The target is an SRPBCC family protein from Actinomycetes.

Target sequence: MFTIESHVVIARAPEDVFRFVADQTNAPKWQSGLIEVRRLTPGPIGVGTEQAFVRRVAGRRFEARNRFVRFEPGRLVAFEINDGSISGDVEYRVEPHSAGTLLTCVMRMTTHGLTRLAEPILRRAIEREVRQSDPELVAILESEAESSAGLASAA

Its binding site combines a helical stretch of hydrophobic residues and arginines with a neighboring strand and loop. The starting design is a 91-residue helical minibinder.

Starting sequence: EPFSREERRDIIRRLAAEAGDDPEELRTGFVYIYLLFDINYGDYWEDDGEEGRRARKHRAELQRMMREFEDAPDDEKRELFRRAVRFLLSL

The binder's first two helices meet the helical stretch around target I121, while its third reaches target A58 and R60. Residues below belong to the binder unless marked as the target's, and each trial mutates the parent, the best design so far. All structures and binding effects are computed rather than measured, so they may be mistaken.

## Trial 1: A longer acid

Problem: What does D38E do in helix 2?

Solution: It is predicted to improve binding and joins the parent. Both side chains only graze target R128, so the contacts offer little explanation, though glutamate's longer reach may help it attract that arginine.

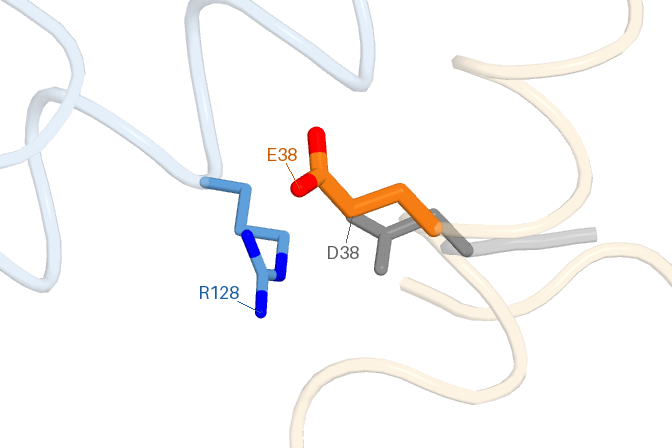
D38E beside target R128, with the old side chain gray, the new one orange and target residues blue. In every panel, a dashed line is a polar contact in that particular model; the text follows the consensus of the predictions, so the two can differ.

## Trial 2: A bigger ring, a shorter acid

Problem: How do F3W in the opening loop and E70D in helix 3 fare?

Solution: The pair ranks far worse. W3 keeps phenylalanine's contacts with target P120, I121 and R124, and D70 adds a salt bridge to target R60. However, E7, I11 and Y32 each lose a contact with the patch beneath W3, suggesting that the larger ring disturbs its neighbors.

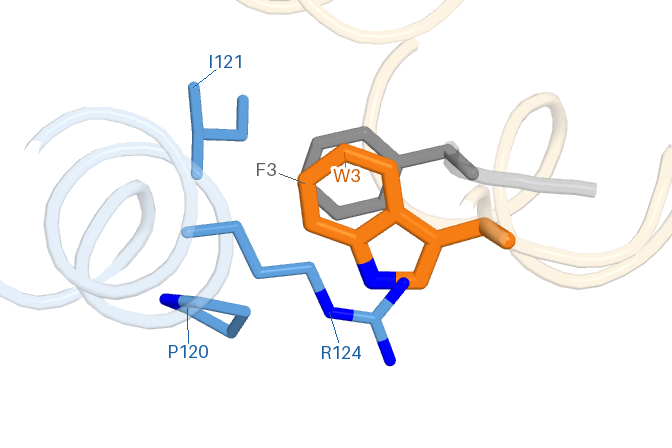
F3W beside target P120, I121 and R124.

## Trial 3: Charge and bulk

Problem: What follows from R14D in helix 1 and M66W in helix 3?

Solution: A weaker binder is expected. Position 14 still only brushes target L117. W66 stays against target A58 and R60 and hydrogen-bonds to the alanine's backbone, but Y34 loses target V57 and Q63 loses target A58. Tryptophan may crowd this loop.

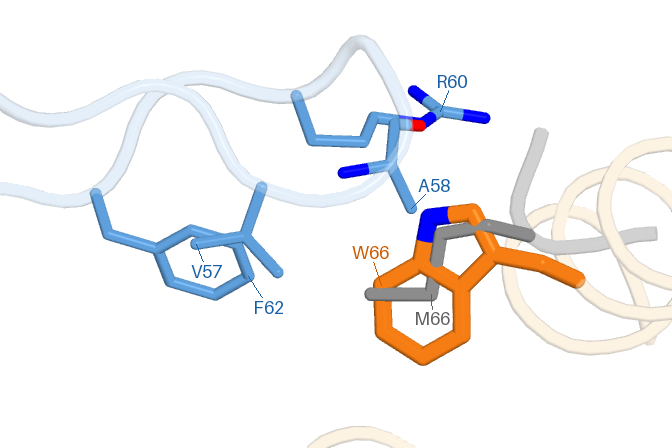
M66W with target V57, A58, R60 and F62.

## Trial 4: Replacing two arginines

Problem: What happens with R27S in helix 2 and R67Y in helix 3?

Solution: Together they are predicted to impair binding. S27 trades arginine's packing against target F62 for a hydrogen bond to target R60, which position 67 no longer grazes. One new bond may not repay the lost packing.

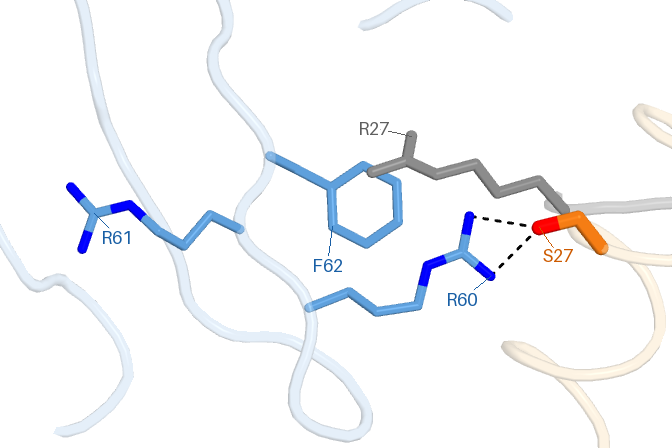
R27S near target R60, R61 and F62.

## Trial 5: Polar groups across the face

Problem: How does the parent respond to F3Y, E18D, E25Q and Y34E?

Solution: It ranks far worse, and no reliable bound arrangement emerges. The original residues, spread over the opening loop and first two helices, all touch hydrophobic groups, including target I121, L117, L114 and V57. Without a dependable structure, the cause stays open.

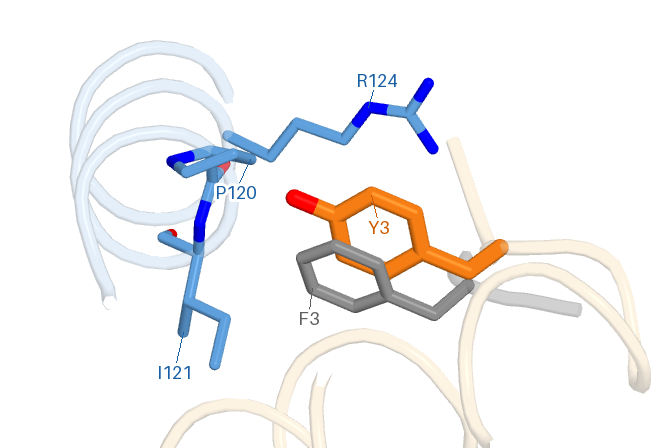
F3Y with target P120, I121 and R124.

## Trial 6: Two aspartates

Problem: Where do E7D in helix 1 and R27D leave the design?

Solution: Predicted binding is about unchanged, and the parent stays. The shorter D7 loses the salt bridge to target R124, while D27 leaves target F62 and pairs with target R60. Gain and loss may cancel.

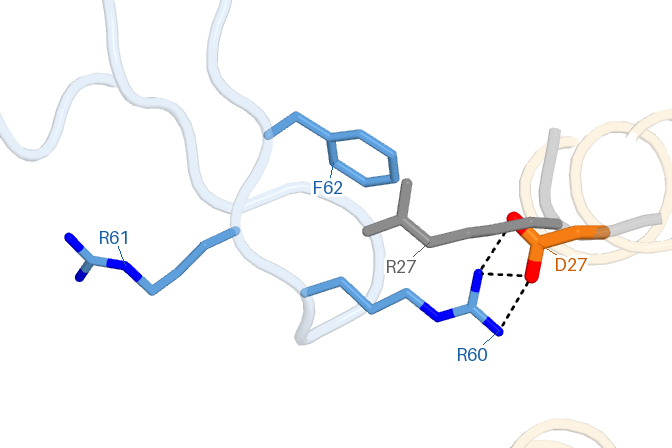
R27D near target R60, R61 and F62.

## Trial 7: Small side chains

Problem: What is the effect of A19S in a loop and I39A in helix 2?

Solution: A much weaker binder is expected. Position 19 skims target L114 either way. I39 rests against target I121, R124 and A125, whereas alanine scarcely reaches the arginine, making lost hydrophobic packing the likelier cause.

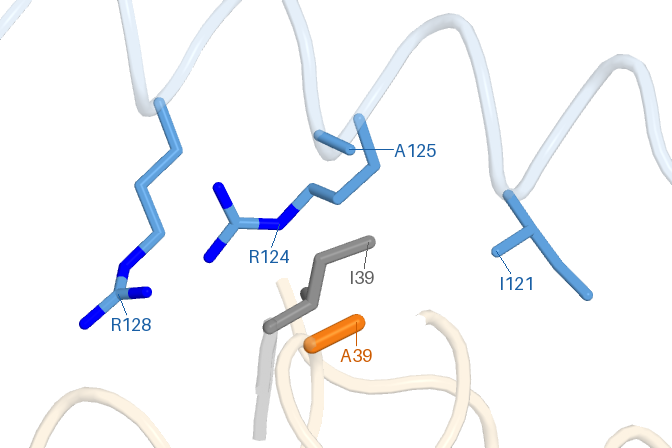
I39A facing target I121, R124, A125 and R128.

## Trial 8: Like for like

Problem: Do the chemically conservative mutations E1D, I39V, D43E and K57R matter?

Solution: The set ranks worse. V39 no longer reaches target I121, and E43, further along helix 2, loses aspartate's salt bridge to target R128. Either could contribute. Position 1 remains marginal, and position 57 stays off the interface.

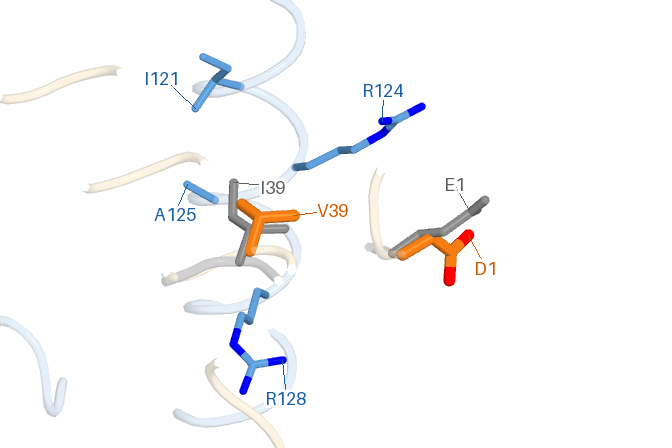
I39V and E1D with target I121, R124, A125 and R128.

## Trial 9: Moving a branch, reversing a charge

Problem: What comes of L35I in helix 2 together with R67D?

Solution: They are predicted to improve binding, and both join D38E in the parent. I35 settles against target V57 and I121, which leucine only brushes. D67 makes no lasting contact, though removing a positive charge near target R60 may ease repulsion. Their separate contributions are unknown.

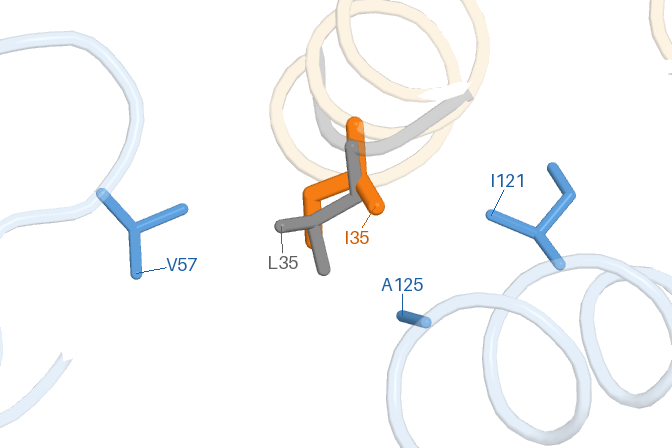
L35I with target V57, I121 and A125.

## Trial 10: A ring in helix 1

Problem: How does I11F perform alone?

Solution: It ranks worse. F11 keeps target I121 but shifts from target P120 toward target L117 and A118. Meanwhile, L15 loses target L117 and Y32 loses target I121, so in this parent the ring may compete with its neighbors.

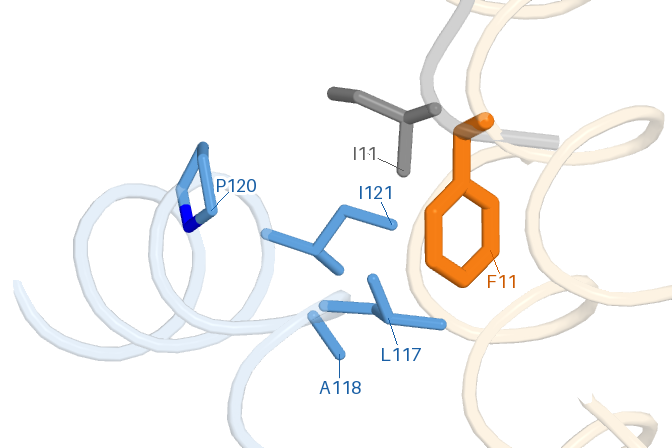
I11F among target L117, A118, P120 and I121.

## Trial 11: Size and charge in two helices

Problem: What do E25Q, V31F, I39V and E70R do together?

Solution: They are predicted to impair binding severely. R70 gives up the salt bridge to target R60, plausibly through repulsion, and V39 holds only target A125. Position 31 moves from target F62 to target V57, while Q25 stays on target L114.

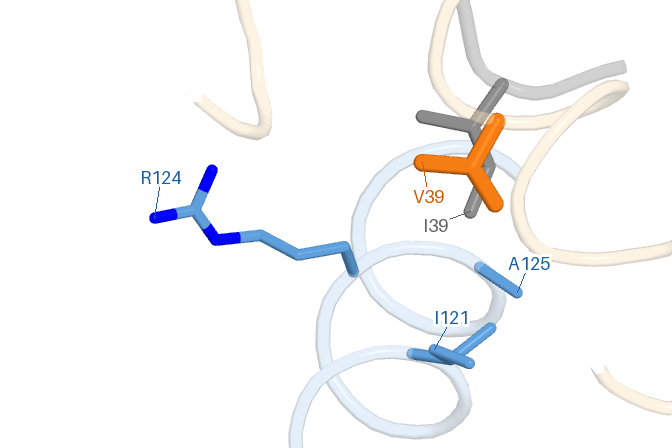
I39V opposite target I121, R124 and A125.

## Trial 12: A hydroxyl and two leucines

Problem: How does the combination F3Y, E18L, Q63L and E70D rank?

Solution: It ranks far worse, with no trustworthy placement on the target. In the parent, F3 covers the patch around target P120, E18 meets target L117, Q63 skims the target's loop and E70 pairs with target R60. F3Y also appears in trial 5, which casts suspicion on its hydroxyl without isolating it.

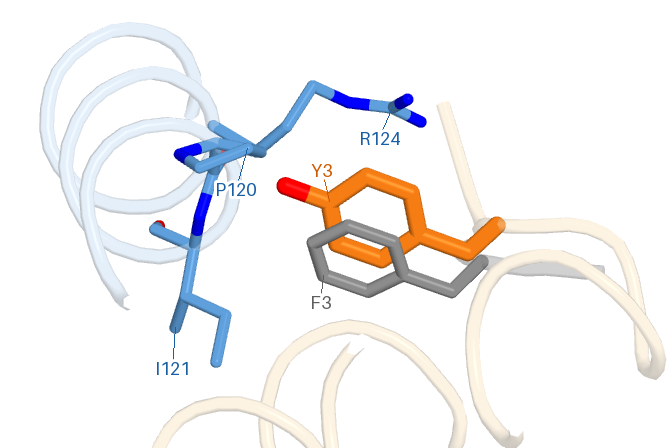
F3Y next to target P120, I121 and R124.

## Trial 13: Redistributing charge

Problem: What results from P2D in the opening loop, plus E25Q, G29K and D43Q in helix 2?

Solution: The design is expected to be a far weaker binder. D2 gains a backbone hydrogen bond to target R124 and a salt bridge to target R128, which position 43 leaves. Positions 25 and 29 remain by target L114. Losses in helix 1 may outweigh the gains, as E7, I11 and L15 each give up a contact.

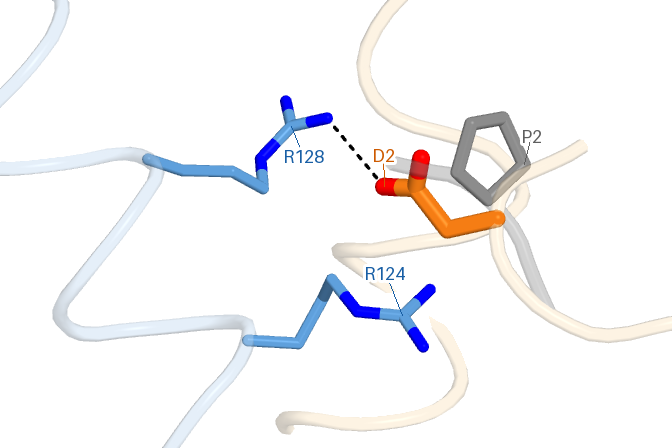
P2D beside target R124 and R128.

## Trial 14: On and off the interface

Problem: What happens when R8S, I11F, F37H and I39V come together?

Solution: The design ranks better and becomes the parent. Positions 8 and 37 have no stable target contact before or after. F11 now retains target P120 and I121, while V39 releases the latter and keeps target R124 and A125. Elsewhere, E1 gains a backbone hydrogen bond to target R124 as E7's salt bridge disappears.

I11F and I39V each appear in earlier losing trials. Perhaps the smaller valine makes room for the ring, although R8S and F37H could also contribute.

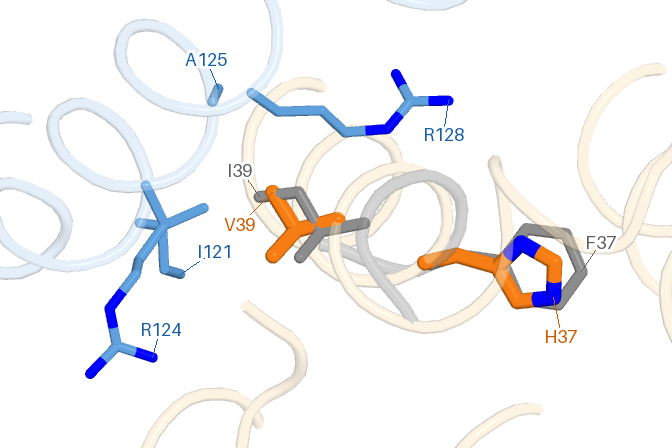
I39V and F37H with target I121, R124, A125 and R128.

## Trial 15: Trimming side chains

Problem: How do F11L, E18A, Y32G and Y34G affect the new parent?

Solution: They are predicted to impair binding. L11 loses target P120, A18 only skims target L114 and L117, and G34 hardly reaches target A58. G32 surrenders tyrosine's broad packing on target T115, A118, I121 and L122. Reduced coverage probably matters, and two glycines may also loosen helix 2.

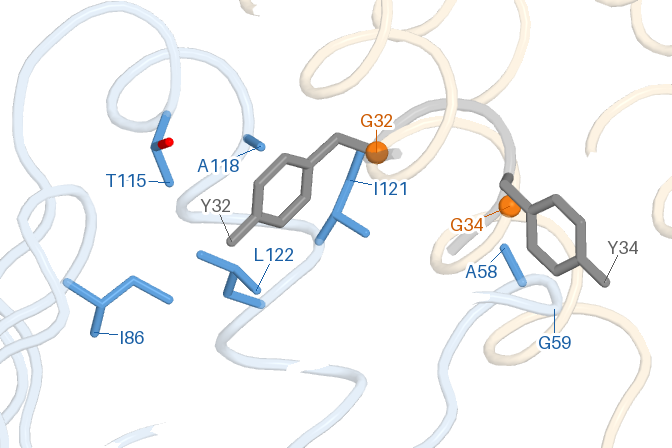
Y32G and Y34G with target residues including A58, T115, A118, I121 and L122.

## What the predictions favor

The best design comes from trial 14 and ranks far better than the start. It carries R8S, I11F, L35I, F37H, D38E, I39V and R67D.

Final sequence: EPFSREESRDFIRRLAAEAGDDPEELRTGFVYIYILHEVNYGDYWEDDGEEGRRARKHRAELQRMMDEFEDAPDDEKRELFRRAVRFLLSL

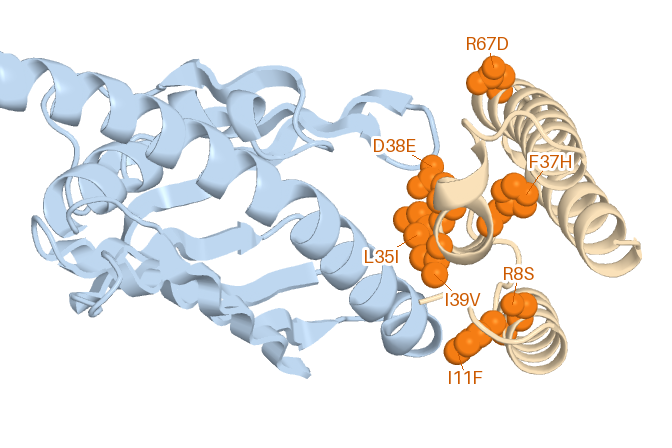
The final complex, with the target pale blue, the binder pale orange and side chains that differ from the start as orange spheres.

The predictions favor a closely fitted hydrophobic cluster around target I121, with aromatic F3, F11 and Y32 and aliphatic I35 and L36. Position 39 appears to need a branched hydrophobic side chain. Size depends on the neighbors, since F11 and V39 are favored only in the trial that combines them.

Around this cluster, the modelled interface pairs acids with arginines: D43 with target R128, with E38 also favored nearby, and D67 with target R60, supported by E70.

Although the evidence comes mostly from combined mutations, the predictions argue against tryptophan or tyrosine at position 3, alanine at 39, glycines at 32 and 34, and a positive charge at 70. They also disfavor gaining a polar bond at the expense of existing packing.